User: The target is Artemin a, from Percomorphaceae. Its site mixes greasy side chains, charged groups and exposed backbone, so how does an antibody cover the first without stranding the polar atoms?

The target sequence: PKRPKGSASCRVEKRQTRVRELGLGYDSDEIVLFKYCVGSCRPARRNYDLALGALAARGAISARKVSGRPCCRPTRYETVSFMDARAMWQTIRWLSAADCGCVG

The starting antibody Fv: VH: EVQLVQSGAEVKKPGESLRISCKGSGYTFTDYYMEWVRQMPGKGLEWMGDIDLYKGDTNYSPSFQGHVTISADKSISTAYLQWSSLKASDTAMYYCARINAVFGEGANYWGQGTLVTVSS VL: DIVMTQTPLSLPVTPGEPASISCKSSQSLYLGVFGRNGLTWYLQKPGQSPQLLIYWASNRASGVPDRFSGSGSGTDFTLKISRVEAEDVGVYYCQNPFFLPATFGQGTKLEIK

Reply: It needs close nonpolar contact alongside well-placed polar partners. All structures and binding effects here are computed, not measured. Numbering runs sequentially along each chain, and residues without a chain label belong to the target.

User: What does heavy-chain isoleucine 99 to threonine do?

Reply: It ranks about the same, so the parent sequence stays. Both side chains touch Trp94, suggesting that a smaller, more polar group suffices here, although heavy-chain Trp47 loses contact with Arg93.

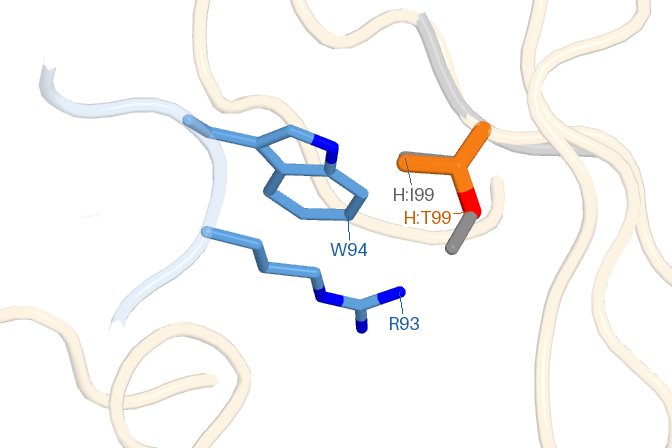
Heavy-chain isoleucine 99 to threonine near Arg93 and Trp94, with the old side chain gray, the new one orange and target residues blue. In every panel, a dashed line is a polar contact in that particular model; the text counts only contacts that most of the models share.

User: And light-chain leucine 100 to phenylalanine?

Reply: It is strongly disfavored by the calculation. Leucine rests against Thr91 and Arg93 and makes a backbone hydrogen bond with Thr91. The variant has no reliable placement; a rigid ring may fit this spot poorly.

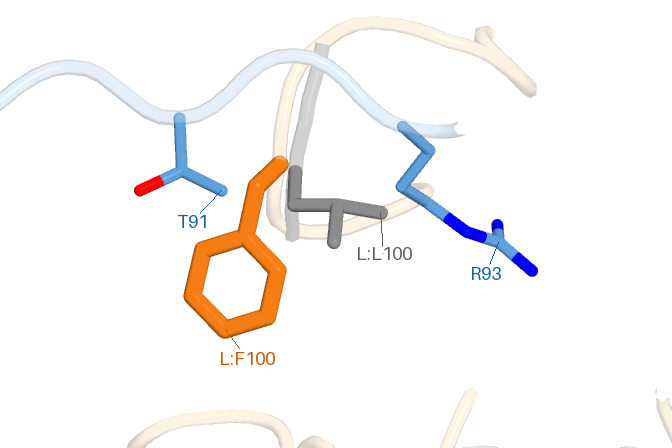
Light-chain leucine 100 to phenylalanine, with Thr91 and Arg93.

User: What about light-chain glutamine 27 to phenylalanine?

Reply: This is a better predicted binder and becomes the parent sequence. Glutamine hydrogen-bonds to Tyr26, whereas phenylalanine lies against both Gly25 and Tyr26. Covering this loop with a ring plausibly gains more than a hydrogen bond that competes with water.

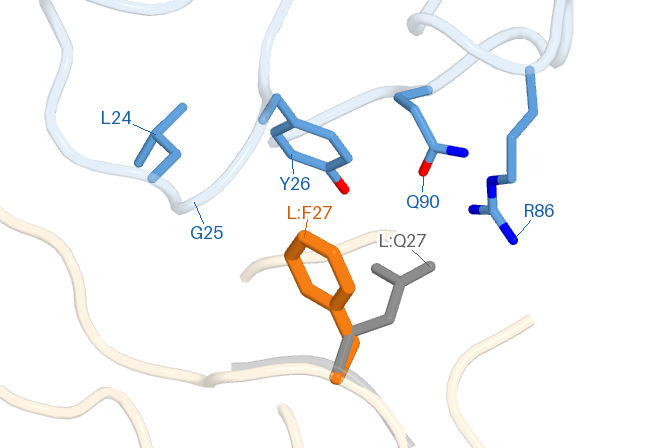
Light-chain glutamine 27 to phenylalanine, with Leu24, Gly25 and Tyr26.

User: Light-chain glycine 32 to leucine?

Reply: It ranks lower. Glycine's backbone hydrogen bond with Gly23 gives way to simple contact. Despite gains elsewhere, light-chain Val33 stops nestling against Leu22 and heavy-chain Tyr33 loses its bond to Tyr77, so leucine may shift the fit.

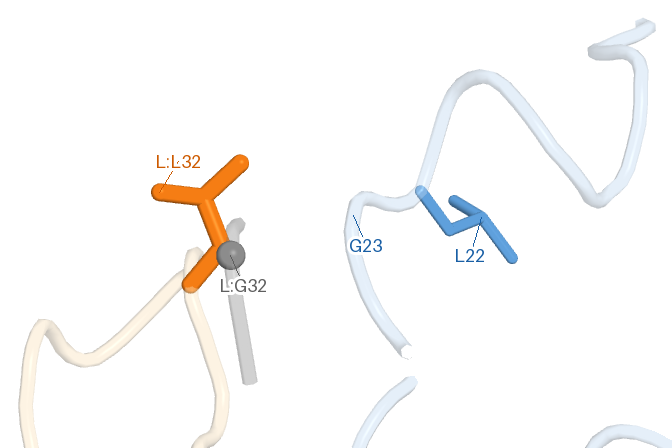
Light-chain glycine 32 to leucine, with Leu22 and Gly23.

User: How do heavy-chain alanine 101 to serine and valine 102 to proline fare together?

Reply: The pair is predicted to bind worse. Alanine touches Tyr77 and Trp94; valine touches Arg73, Thr75 and Val103, and its backbone bonds to Tyr77. Neither replacement holds a lasting contact, and their effects cannot be separated.

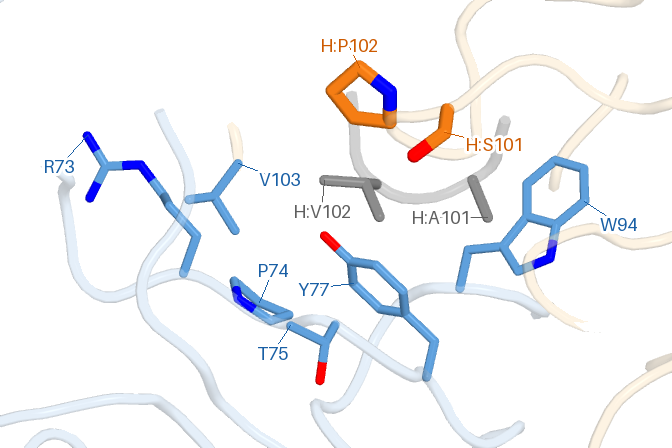
Heavy-chain alanine 101 to serine and valine 102 to proline, with Arg73, Thr75, Tyr77, Trp94 and Val103.

User: Take light-chain phenylalanine 27 to threonine with glycine 32 to asparagine.

Reply: The predicted effect is strongly negative, and the complex cannot be modelled with confidence. Threonine removes the ring covering Gly25 and Tyr26, while asparagine may disturb the backbone pairing with Gly23. Either could be responsible.

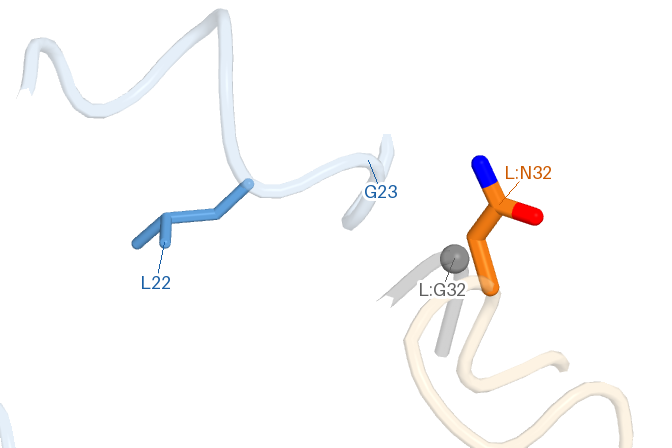
Light-chain glycine 32 to asparagine, with Leu22 and Gly23.

User: What of light-chain glycine 32 to alanine, valine 33 to tyrosine and phenylalanine 98 to tryptophan?

Reply: This variant ranks far lower. Alanine touches Gly23 without glycine's hydrogen bond. Tyrosine keeps valine's contact with Phe34 but loses Leu22 and Leu95. Tryptophan preserves the backbone bond to Arg93 and the contact with Trp94. The visible losses thus center on the first light-chain loop, though no mutation is isolated.

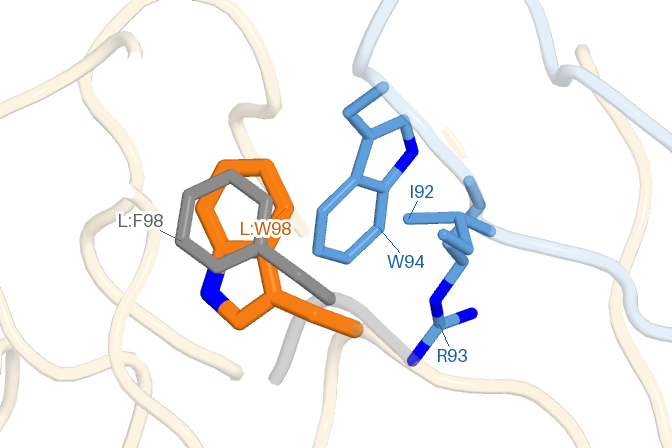
Light-chain phenylalanine 98 to tryptophan, with Ile92, Arg93 and Trp94.

User: And light-chain phenylalanine 98 to glycine?

Reply: It is a much poorer predicted binder, with no dependable binding geometry. Glycine removes the ring against Trp94, and its flexibility may also loosen the backbone that pairs with Arg93.

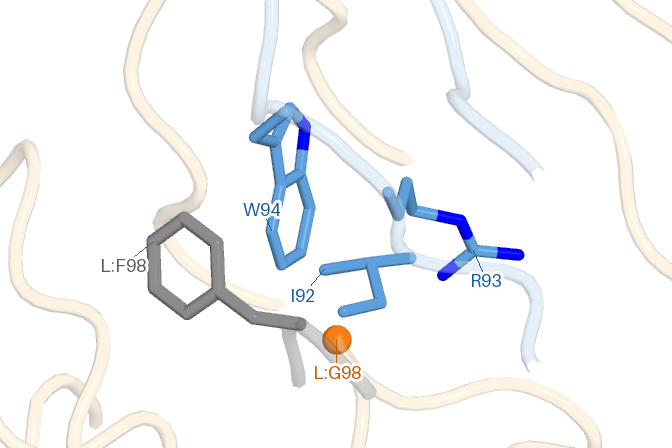
Light-chain phenylalanine 98 to glycine, with Ile92, Arg93 and Trp94.

User: Heavy-chain tyrosine 54 to lysine?

Reply: The predicted effect is neutral, and the parent sequence stands. Lysine lies along Arg76 as tyrosine does, but brings a like charge close. Water may screen that repulsion.

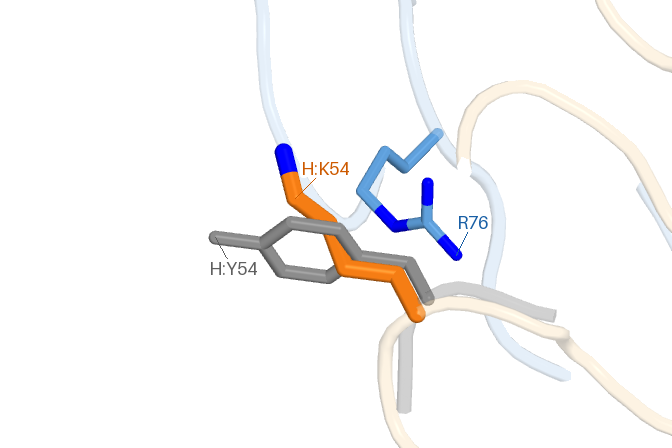
Heavy-chain tyrosine 54 to lysine, with Arg76.

User: How about light-chain leucine 100 to tyrosine?

Reply: It is predicted to bind far worse. Leucine's fit against Thr91 and Arg93 gives way to an uncertain placement, as with phenylalanine, which suggests that the shared ring is the difficulty.

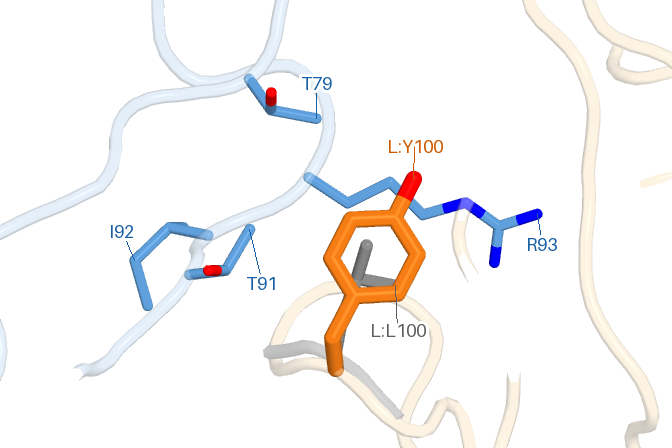
Light-chain leucine 100 to tyrosine, with Thr79, Thr91, Ile92 and Arg93.

User: What happens with heavy-chain tyrosine 33 to tryptophan and alanine 101 to asparagine?

Reply: The pair is favored by the calculation, and both are carried forward. Tryptophan gives up tyrosine's hydrogen bond to the Tyr77 backbone but touches Arg93 as well as Trp94. Asparagine keeps alanine's contact with Trp94 and leaves Tyr77, which light-chain Phe34 now meets. A broad indole suits an arginine neighbor, but the credit belongs to the pair.

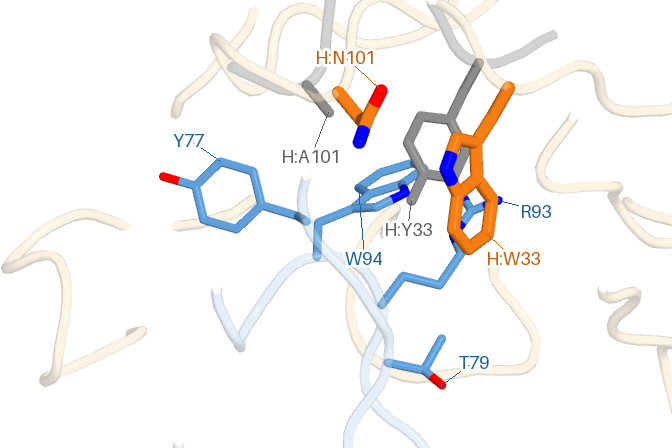
Heavy-chain tyrosine 33 to tryptophan and alanine 101 to asparagine, with Tyr77, Arg93 and Trp94.

User: And light-chain phenylalanine 27 to tyrosine with leucine 100 to tyrosine?

Reply: Together they rank much lower. Light-chain Tyr27 stays against Tyr26 and hydrogen-bonds to the Leu24 and Gly25 backbone. Light-chain Tyr100 keeps leucine's contacts and adds Thr79, while heavy-chain Trp47 loses Arg93. These contacts hardly explain the drop, but the earlier single mutation casts suspicion on position 100.

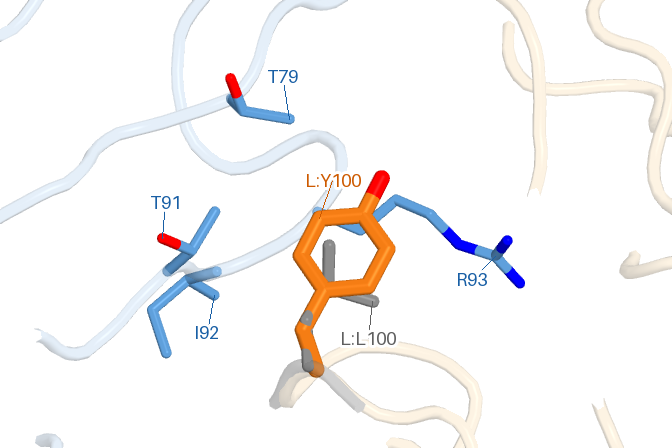
Light-chain leucine 100 to tyrosine, with Thr79, Thr91, Ile92 and Arg93.

User: Light-chain leucine 100 to proline?

Reply: The calculation heavily disfavors it and yields no trustworthy arrangement. Proline has no backbone NH and restricts the chain's shape, which could disrupt the pairing leucine makes with Thr91.

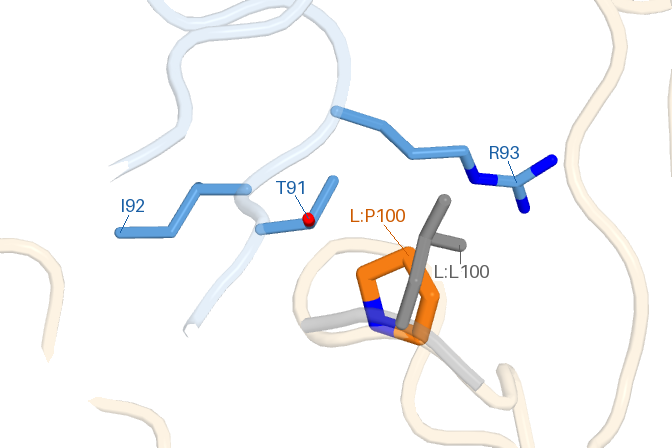
Light-chain leucine 100 to proline, with Thr91, Ile92 and Arg93.

User: What about heavy-chain valine 102 to proline, with light-chain glycine 32 to proline and phenylalanine 34 to histidine?

Reply: This variant ranks higher and becomes the parent sequence. Heavy-chain Pro102 adds Tyr77 to valine's contact with Thr75. Light-chain Pro32 touches Gly23 in place of the hydrogen bond, and light-chain Val33 loses its backbone bond to Leu22. Histidine keeps Tyr77, gives up Leu95 and hydrogen-bonds to the Trp94 backbone, while light-chain Val33 meets Leu95.

Stiffer loops and the new bond may both help. Heavy-chain Pro102 also appears in an earlier, lower-ranking pair, so its surroundings probably matter.

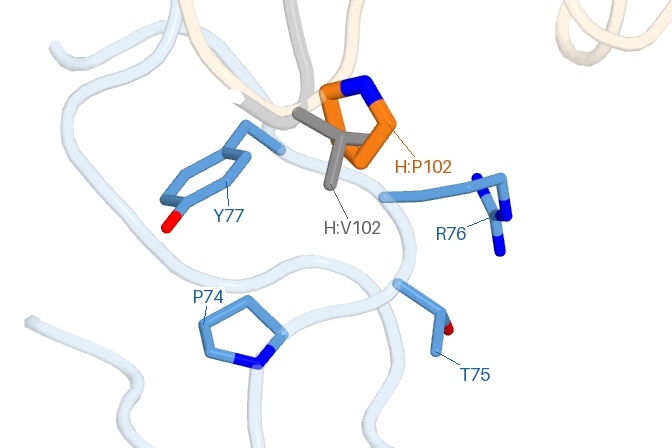
Heavy-chain valine 102 to proline, with Pro74, Thr75, Arg76 and Tyr77.

User: Light-chain proline 97 to tyrosine with phenylalanine 99 to leucine?

Reply: The result is a far poorer predicted binder whose position is unresolved. Proline's backbone bonds to Arg93, and phenylalanine touches Tyr26 and Ile92. The mutations may relax the loop and shrink that nonpolar contact.

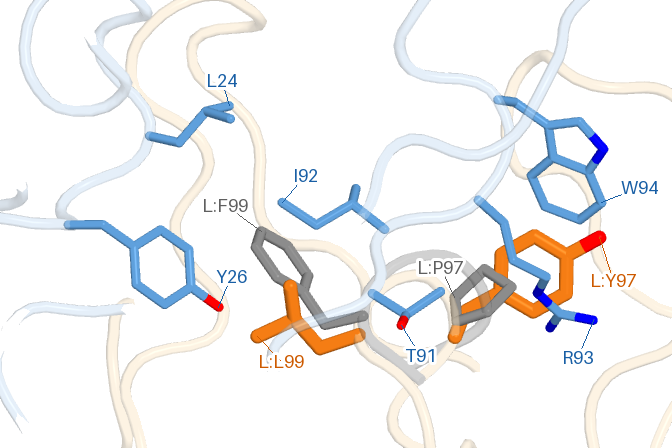
Light-chain proline 97 to tyrosine and phenylalanine 99 to leucine, with Tyr26, Ile92 and Arg93.

User: And heavy-chain glutamate 35 to glutamine with light-chain histidine 34 to threonine?

Reply: The predicted effect is large and negative, with no convincing complex. Glutamine lacks the charge for glutamate's salt bridge to Arg93, and threonine may be too short to reach Tyr77 and the Trp94 backbone as histidine does. Either loss could matter.

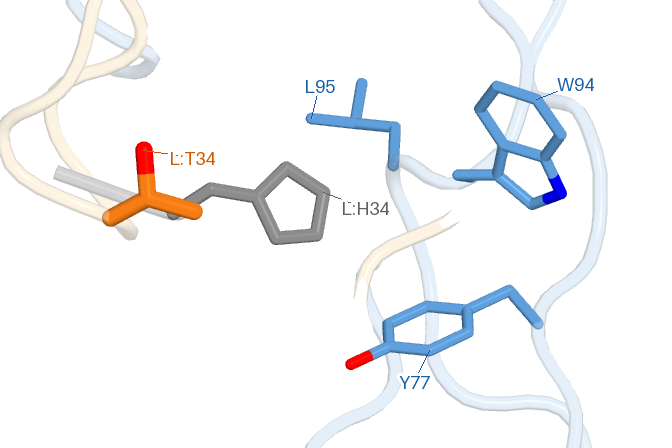
Light-chain histidine 34 to threonine, with Tyr77, Trp94 and Leu95.

User: What of heavy-chain glutamate 35 to tyrosine and proline 102 to serine, plus light-chain phenylalanine 98 to tryptophan?

Reply: They rank far lower, and the placement is again doubtful. The charge facing Arg93 disappears, along with the proline against Thr75 and Tyr77, and the ring beside Trp94 grows. Losing the salt bridge is a plausible cause, but is never tested alone.

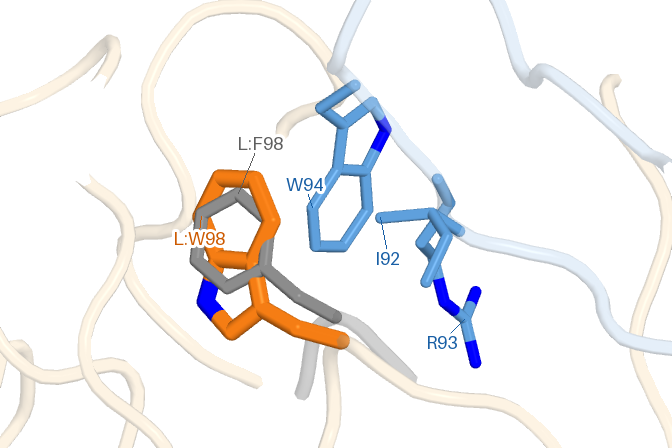
Light-chain phenylalanine 98 to tryptophan, with Ile92, Arg93 and Trp94.

User: Which design ranks highest overall?

Reply: The one carrying heavy-chain Trp33, Asn101 and Pro102 with light-chain Phe27, Pro32 and His34. It ranks far above the start, with a confidently modelled interface.

Its sequence: VH: EVQLVQSGAEVKKPGESLRISCKGSGYTFTDYWMEWVRQMPGKGLEWMGDIDLYKGDTNYSPSFQGHVTISADKSISTAYLQWSSLKASDTAMYYCARINNPFGEGANYWGQGTLVTVSS VL: DIVMTQTPLSLPVTPGEPASISCKSSFSLYLPVHGRNGLTWYLQKPGQSPQLLIYWASNRASGVPDRFSGSGSGTDFTLKISRVEAEDVGVYYCQNPFFLPATFGQGTKLEIK

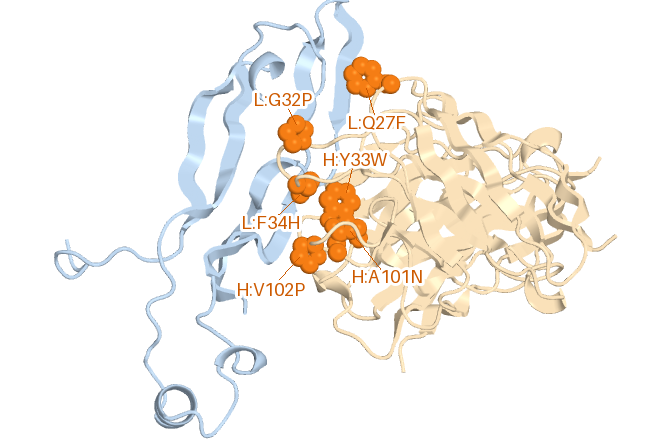
The final complex, with the target pale blue, the binder pale orange and side chains that differ from the start as orange spheres.

User: So what does this target want from a binder?

Reply: The predictions favor backbone pairing of light-chain residues 97, 98 and 100 with Thr91 and Arg93, keeping leucine at 100 and phenylalanine at 98. Around Arg93 and Trp94, the best design places the acidic heavy-chain Glu35 and Asp50 and the aromatic heavy-chain Trp33.

The Leu24 to Tyr26 loop suits nonpolar rings, supplied by light-chain Phe27 and Phe99. Heavy-chain Pro102 and light-chain Pro32 and His34 are supported only as a group, while heavy-chain positions 54 and 99 each tolerate the replacement tried.

The calculation argues against aromatics or proline at light-chain 100, glycine at light-chain 98 and leucine at light-chain 32, and less certainly against removing the charge at heavy-chain 35.